# Reading a minibinder's interface with mannose-6-phosphate isomerase

The target is mannose-6-phosphate isomerase: MEKVNLEDAFASFDERWSPRLAGELNGQAVKLARAEGEFVWHEHGDADELFLVVSGELRIEFRDESDVVLREGELVVVPRGVEHRPVAEEAAEILLFEPTDTRNTGNVETERTETDIERIE

The starting minibinder is: GDEEFAAMVYEFLASQTGDQELFEEIVKKAVENPKYAEMAKAITEQFGNDMLAGALIDRIEKELAEKAAAQ

Folding the sequences together gives this model.
Amino acid sequence: MEKVNLEDAFASFDERWSPRLAGELNGQAVKLARAEGEFVWHEHGDADELFLVVSGELRIEFRDESDVVLREGELVVVPRGVEHRPVAEEAAEILLFEPTDTRNTGNVETERTETDIERIE
Amino acid sequence: GDEEFAAMVYEFLASQTGDQELFEEIVKKAVENPKYAEMAKAITEQFGNDMLAGALIDRIEKELAEKAAAQ
Repeated sequence: MEKVNLEDAFASFDERWSPRLAGELNGQAVKLARAEGEFVWHEHGDADELFLVVSGELRIEFRDESDVVLREGELVVVPRGVEHRPVAEEAAEILLFEPTDTRNTGNVETERTETDIERIE
Repeated sequence: GDEEFAAMVYEFLASQTGDQELFEEIVKKAVENPKYAEMAKAITEQFGNDMLAGALIDRIEKELAEKAAAQ
């Protein structure tokens, strides 16, 4: 087992909306992502998704419900089938918890790590 | 043409931002044309863990499955 320091982990990458794998447990992945600007309207048909704000602020927009605004230390679980759009007006560091890579369906196995989610070192 | 569609997908993914209008246009074209759906899948595989790539493919697959179910 390896300890992950979140501050160091976020310092290791700059890409927005491009998660890094911090750990895996029970078929679920703990992912770290940089959020900035608007994502797209999206839903996960087969999985719930947890958003936790480590730094900054994240607004999650919903079609038929009030937006949820998360500040540092706050989390929400977006149920499967619920269309949503994450928005970070200023850069935010977030933690995601969701099934390991099931959304990249039909995906090729990689002989290299180019198509795999990059792990935090 | 084909090259124009590929450029749309690359532009969407390389921007690292959620251009909703471009996203919807890519999805529409991919759902209408199986060749474009295959092209989008091939291109997004180059962007492995990118969330925008995942969202694009998930949406295309969802729309295609709904279309097939309607028969």

Nothing here comes from an experiment: every structure and every effect on binding is a prediction.

## Helix 4 and the loop before it

Round 1 makes the replacement L52F in the binder's helix 4, where Leu52 rests against target Phe39 and Val40. Computed binding goes up, and this becomes the best design so far. Phe52 keeps those partners and also reaches target Trp17, so the larger ring probably fills this aromatic patch better. The gain comes even though binder Gln16 and Gly18 lose their hydrogen bonds to the backbone of target Arg16 and Glu38, respectively.

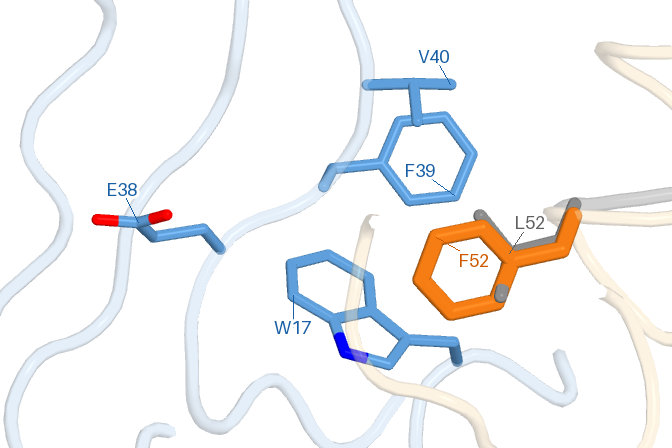
L52F beside target Trp17, Phe39 and Val40, with the old side chain gray, the new one orange and target residues blue. Each close-up shows one of several predicted models, with close polar atoms joined by dashes; the text goes by what most predictions agree on, which may be fewer bonds.

Round 2 combines F12I and N49K. Binder Phe12, in helix 1, lies against target Val40, while loop residue Asn49 hydrogen-bonds to the backbone of target Pro19. By the model, the variant is far less likely to bind, and it is dropped. Ile12 finds no steady partner, Lys49 trades the hydrogen bond for contact with target Glu118, and the binder shifts. Either loss could be responsible, and new hydrogen bonds elsewhere do not compensate.

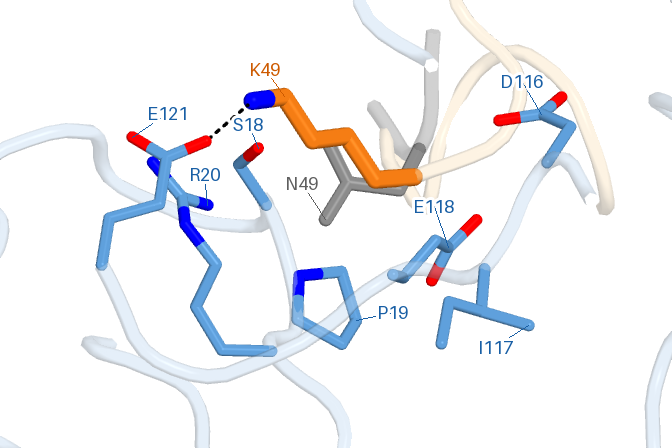
N49K with target Pro19, Ile117 and Glu118.

Round 3 tries G54D at a helix 4 glycine with no regular target contact. Computed binding stays about level, so Gly54 remains. Asp54 also lacks a partner. The binder moves and gains hydrogen bonds to target Glu38 and Ser18, a reminder that extra contacts need not improve a prediction.

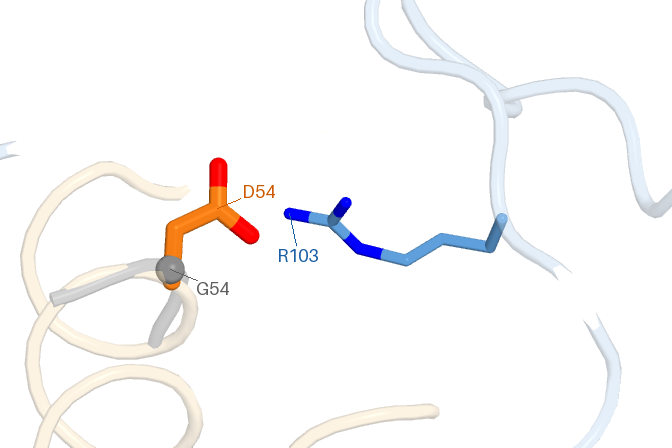
G54D with target Arg103.

In round 4, E45T replaces a helix 3 glutamate that has no steady hold on the target. The model finds binding about as likely as before, and Glu45 stays. Thr45 is equally unengaged, which probably explains the indifference.

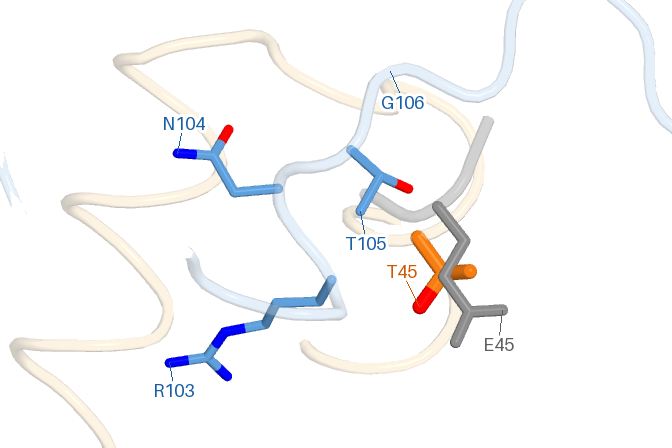
E45T with target Arg103, Asn104 and Thr105.

Round 5 brings together T44Y, N49W and F52I. Binder Thr44, in helix 3, has no settled contact, Asn49 bonds to the backbone of target Pro19, and Phe52 covers target Trp17, Phe39 and Val40. Computed binding falls steeply, and the set is discarded. The model cannot place this binder reliably, so there are no new contacts to interpret. Losing the ring at 52 and crowding the loop at 49 are both plausible causes.

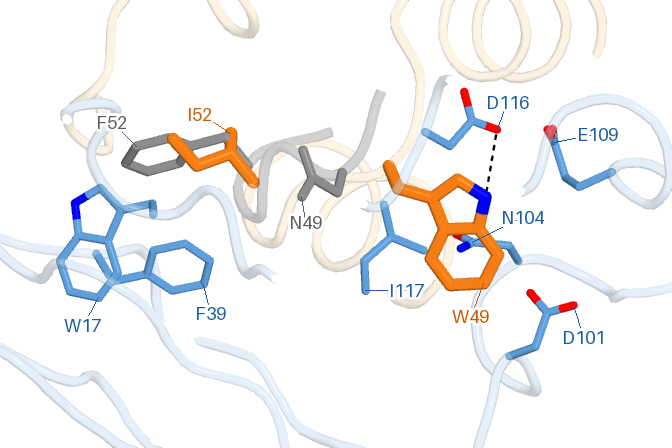
N49W and F52I with target Trp17, Phe39 and Ile117.

## Around target Val40, His44 and Arg103

Round 6 makes F23V, A53V and I57T. Binder Phe23, in helix 2, leans on target Val40, while Ala53 and Ile57 in helix 4 have no consistent partners. The result is much less likely to bind, by the model, and is not kept. Val23 still meets Val40, and Val53 and Thr57 graze target Arg103, but the binder shifts and Phe52 leaves Val40. The replacements may disturb how the binder's helices fit together.

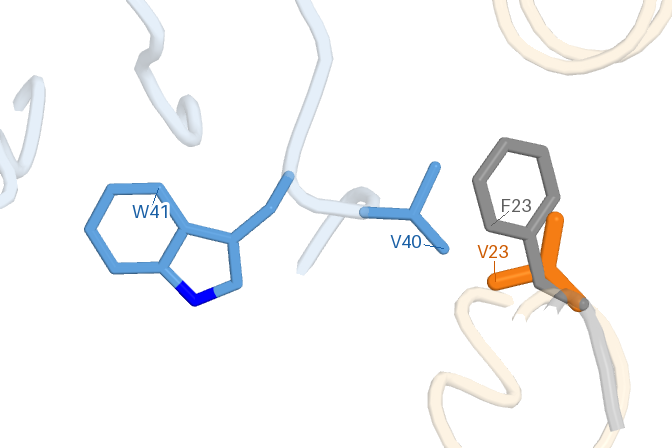
F23V with target Val40 and Trp41.

Round 7 introduces K41F, D58E and K62R. Binder Lys41, in helix 3, has no steady contact; in helix 4, Asp58 brushes target His44 and Lys62 lies against target Glu43. Computed binding rises, and all three replacements carry forward. Glu58 hydrogen-bonds to His44, plausibly because glutamate reaches farther than aspartate. Arg62 stays on Glu43, and Phe41 finds no target partner. The binder also repositions, letting Asn49 touch target Glu118 and bond to its backbone. The gain cannot be assigned to any one replacement.

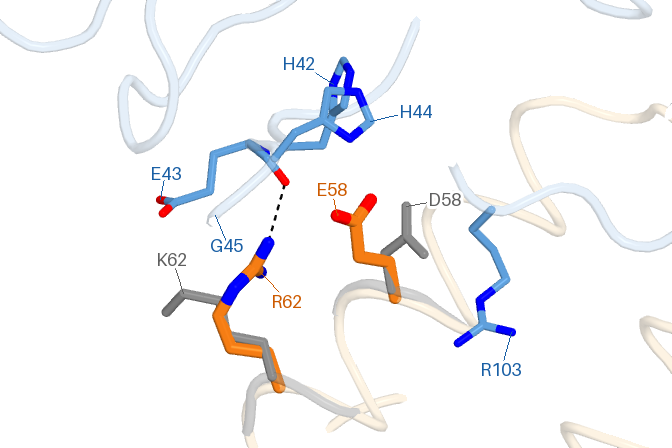
D58E and K62R with target Glu43 and His44.

Round 8 pairs D50S with E61Q. Binder loop residue Asp50 skims target Trp17 and Ser18, and Glu61 in helix 4 forms a salt bridge with target Arg103. By the model, this design is more likely to bind, and it becomes the best design so far. Ser50 keeps the light contact, and Gln61 gives up the salt bridge. Binder Gln16 now hydrogen-bonds to target Arg16 and Trp17, while Asn49 lets go of target Pro19 and Ile117, and Phe52 leaves target Val40. Removing negative charge may suit this acidic target, although the two replacements are not tested separately.

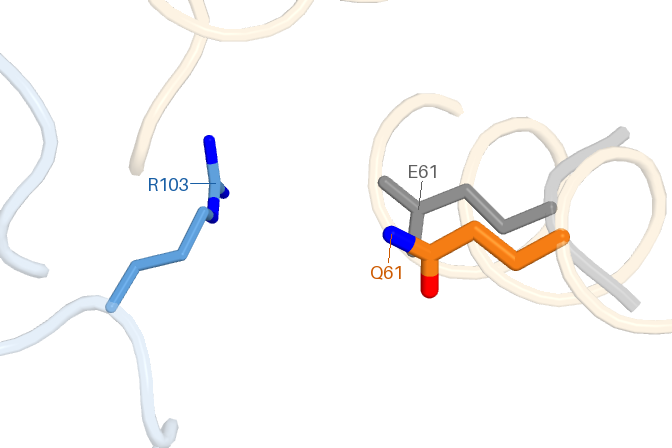
E61Q with target Arg103.

## The binder's loops and helix 2

Round 9 changes three binder loop positions with Q16K, G48A and S50A. Gln16 bonds to target Arg16 and Trp17, Gly48 lightly meets target Thr115 through Ile117, and Ser50 skims target Trp17 and Ser18. Computed binding drops sharply, so none is retained. Lys16 keeps the backbone bond to Trp17 but loses Arg16, the new alanines make only faint contact, and binder Ala55 leaves target His42. Lysine may be unwelcome beside arginine, or the loop may need glycine's flexibility.

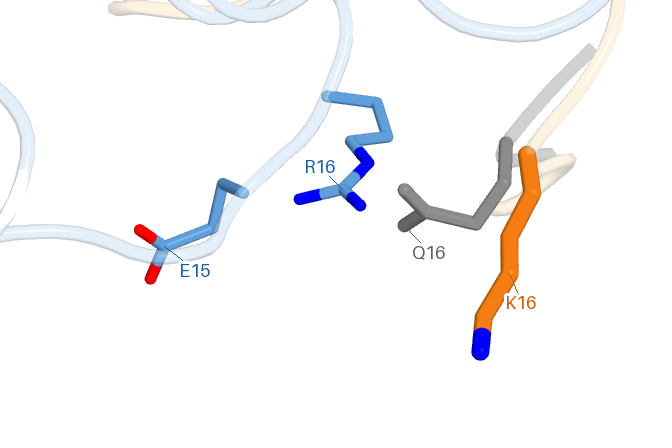
Q16K with target Glu15 and Arg16.

Round 10 tests Q20Y with F52L. Binder Gln20, in helix 2, rests on target Val40 and Trp41 and bonds to the Trp41 backbone; Phe52 sits against target Trp17 and Phe39. The model makes binding far less likely, and the pair is set aside. Tyr20 keeps the packing but bonds to target Arg63 instead, while Leu52 exchanges Trp17 for Val40. Round 1 suggests that leucine accounts for part of the cost, and the lost backbone bond may add to it.

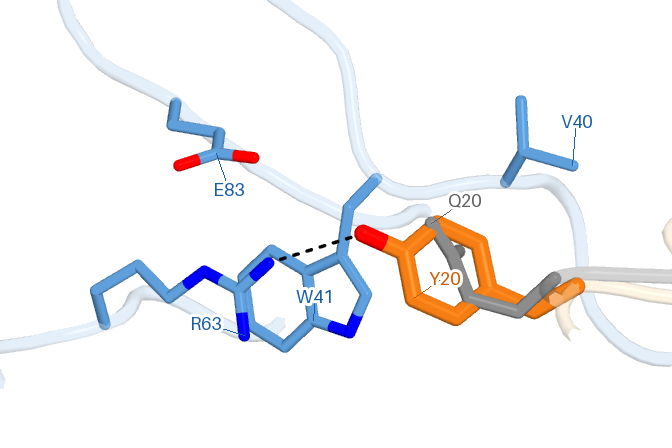
Q20Y with target Val40, Trp41 and Arg63.

In round 11 the replacements are F23I, N49L and F52H. Binder Phe23 touches target Val40, Asn49 meets target Ser18 and hydrogen-bonds to target Glu118, and Phe52 lies on the aromatic patch. Computed binding goes far down, leaving the best design so far unchanged. No dependable bound arrangement emerges. Leucine lacks asparagine's hydrogen-bonding amide and histidine is more polar than phenylalanine, either of which could matter.

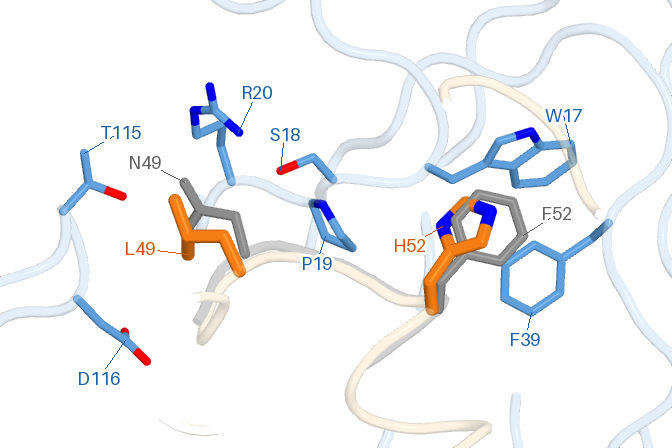
N49L and F52H with target Trp17, Ser18 and Phe39.

## The polar rim

Round 12 makes E45D, shortening a binder side chain that now rests on target Thr115. There is little movement in computed binding, and Glu45 is retained. Asp45 only brushes target Thr113 and Glu114, suggesting that the Thr115 contact contributes little.

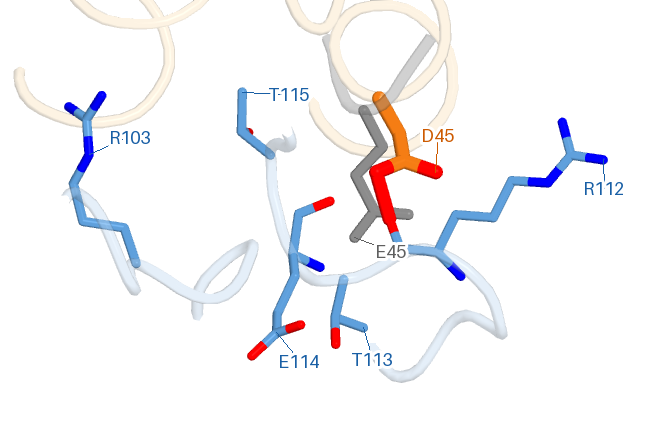
E45D with target Thr113, Glu114 and Thr115.

Round 13 combines F23L, E45H and E58A. Binder Phe23 contacts target Val40 and Glu45 contacts target Thr115, while Glu58 hydrogen-bonds to target His44 and the Gly45 backbone, close to the negative charge of target Asp46. The variant is less likely to bind, by the model, and is dropped. Leu23 holds on to Val40, His45 makes only glancing contact, and Ala58 loses its partners. Since position 45 has tolerated other changes, the missing Glu58 bonds are a reasonable suspect, though Leu23 may share the blame.

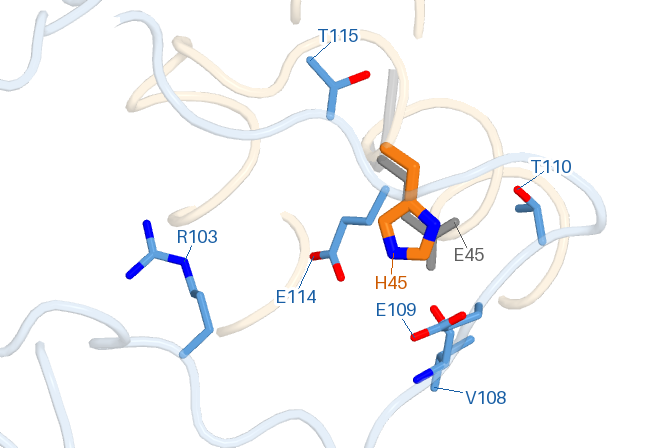
E45H with target Glu114 and Thr115.

Round 14 reverses a charge with D19R, at a binder loop residue that just reaches target Val40. Computed binding is essentially unchanged, and Asp19 stays. Arg19 touches Val40 just as faintly, so charge here seems to matter little.

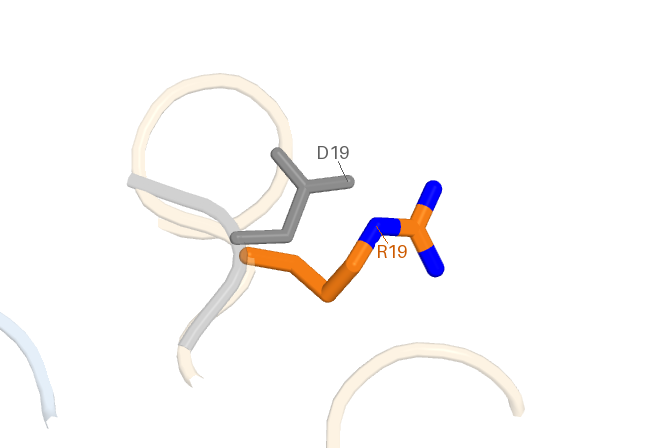
D19R, with no target residue near enough to be drawn.

## The surface from target Trp17 to Glu43

Round 15 applies Q20M, F52L and A55S. Binder Gln20 bonds to the backbone of target Trp41, Phe52 meets target Trp17 and Phe39, and Ala55 in helix 4 sits against target Phe39 and His42. Computed binding goes down, and the replacements are not adopted. Met20 lies on target Val40 and Trp41 without the hydrogen bond, Leu52 again misses Trp17, and Ser55 keeps only Phe39. Binder Glu58 also loses its bond to target His44. Several separate losses probably add up.

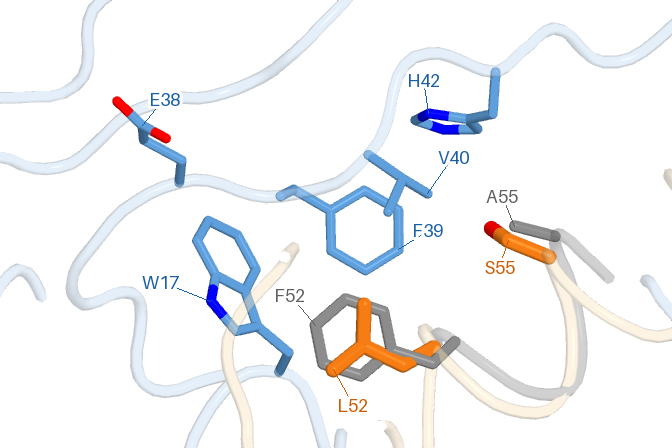
F52L and A55S with target Trp17, Phe39 and His42.

Round 16 tries F23G, M51Y and I57K. Binder Met51, in helix 4, nestles among target Trp17, Pro19, Phe39 and Leu96, its backbone bonded to that of Trp17. Phe23 touches target Val40, and Ile57 grazes target Arg103. Binding becomes much less likely in the model, and the variant is rejected. Its position on the target is uncertain. A rigid tyrosine may not fit where methionine can bend, and glycine may destabilize helix 2.

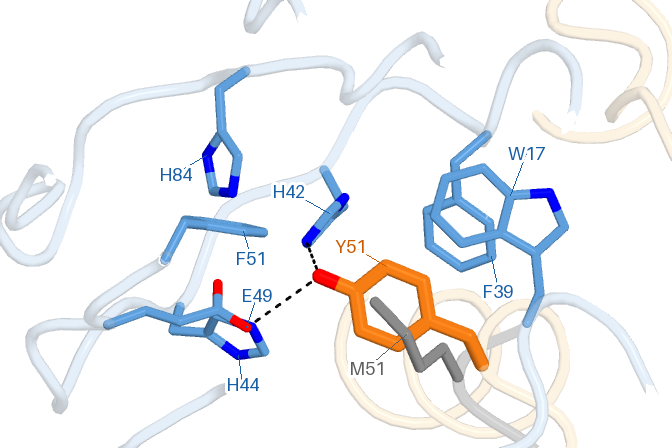
M51Y with target Trp17, Phe39 and His42.

Round 17 alters consecutive binder residues through S50N, M51I and F52I. Ser50 skims target Trp17 and Ser18, while Met51 and Phe52 both press on target Trp17 and Phe39. Computed binding plunges, and the best design so far stands. Again the model offers no trustworthy placement. Isoleucine branches close to the backbone and may reproduce neither methionine's reach nor phenylalanine's flat face.

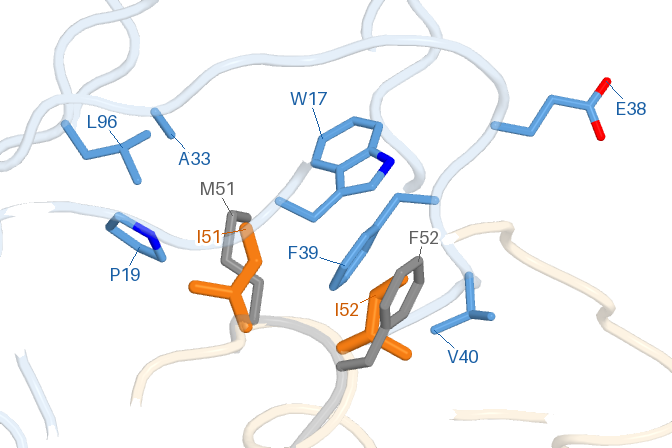
M51I and F52I with target Trp17, Pro19, Phe39 and Leu96.

Round 18 joins E45D to A55V. Binder Glu45 lies on target Thr115, and Ala55 on target Phe39 and His42. By the model, the design is about equally likely to bind, and it is not carried forward. Val55 keeps alanine's partners, so there appears to be room for a somewhat larger nonpolar group. Asp45 approaches the like charge of target Glu114, and binder Gln16 and Thr17 lose some contacts, with no clear net cost.

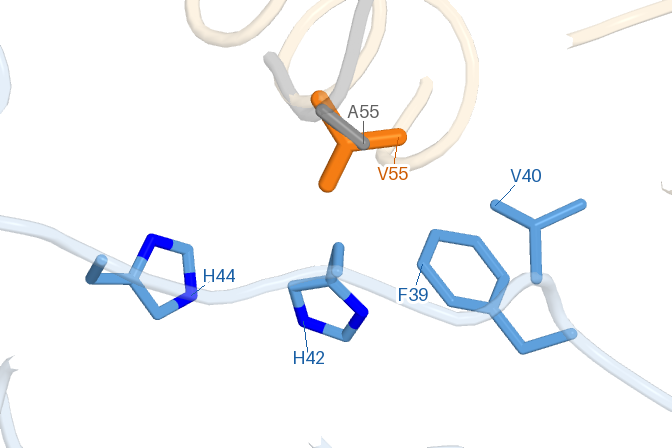
A55V with target Phe39 and His42.

Round 19 makes E45L, S50A and R62P. Binder Glu45 meets target Thr115, Ser50 brushes target Trp17 and Ser18, and Arg62 rests on target Glu43. A large fall in computed binding follows, and the set is discarded. Leu45 and Ala50 make only marginal contact, Pro62 loses Glu43, and the binder shifts, with Ala55 leaving target His42. Proline lacks the backbone NH that a helix uses for hydrogen bonding, so distortion of helix 4 is a likely but unproven cause.

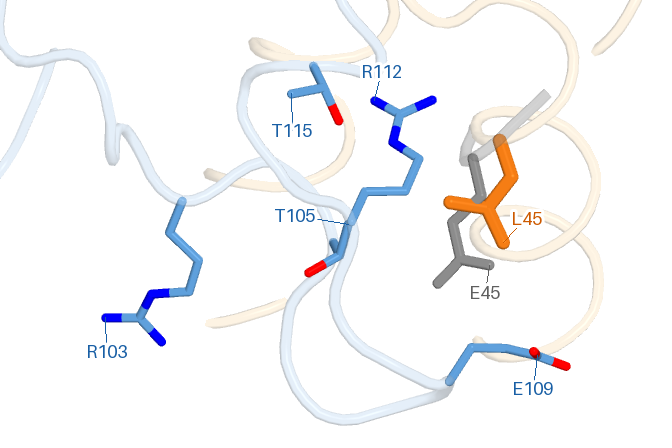
E45L with target Thr105, Arg112 and Thr115.

## The interface as a whole

The best design overall comes from round 8 and carries K41F, D50S, L52F, D58E, E61Q and K62R. By the model, it is far more likely to bind than the starting design, and its interface is predicted with confidence.

Its sequence is: GDEEFAAMVYEFLASQTGDQELFEEIVKKAVENPKYAEMAFAITEQFGNSMFAGALIERIQRELAEKAAAQ

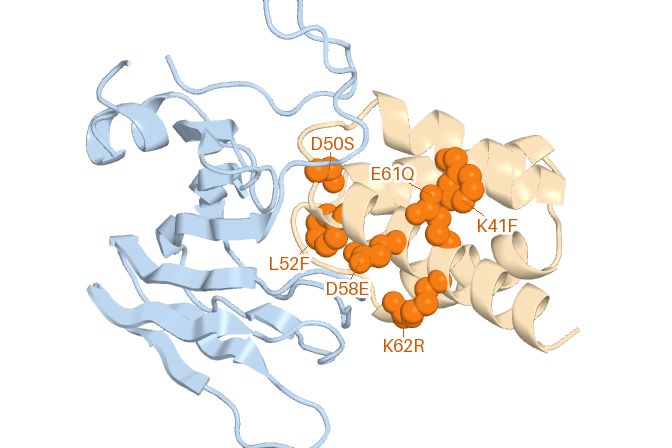
The final complex, with the target pale blue, the binder pale orange and side chains that differ from the start as orange spheres.

The predictions favor a nonpolar center laid over target Trp17 and Phe39. Binder position 52 gives the clearest evidence, since phenylalanine improves on leucine in a replacement made alone. Beside it, flexible Met51 reaches target Pro19 and Leu96, and position 55 accommodates a small nonpolar residue, alanine or valine. Binder Phe12 and Phe23 cover target Val40. The case for keeping these two rings and Met51 rests on their contacts and on combined replacements, so it is less certain.

Around that center, the predictions favor polar side chains able to reach hydrogen-bond partners: binder Gln16 at target Arg16, Gln20 at target Trp41, Asn49 at target Glu118 and Glu58 at target His44, with Arg62 lying along target Glu43. Neutral residues at binder positions 50 and 61 are favored as a pair, even at the price of a salt bridge. Binder positions 19, 45 and 54 are indifferent to the single replacements tried.

The changes to avoid, judging from the combinations that lower computed binding, are smaller or more polar side chains in place of the binder's interface phenylalanines, branched or bulky residues at 51, loss of the hydrogen-bonding groups at 16, 20, 49 and 58, and new glycines or prolines within the contacting helices.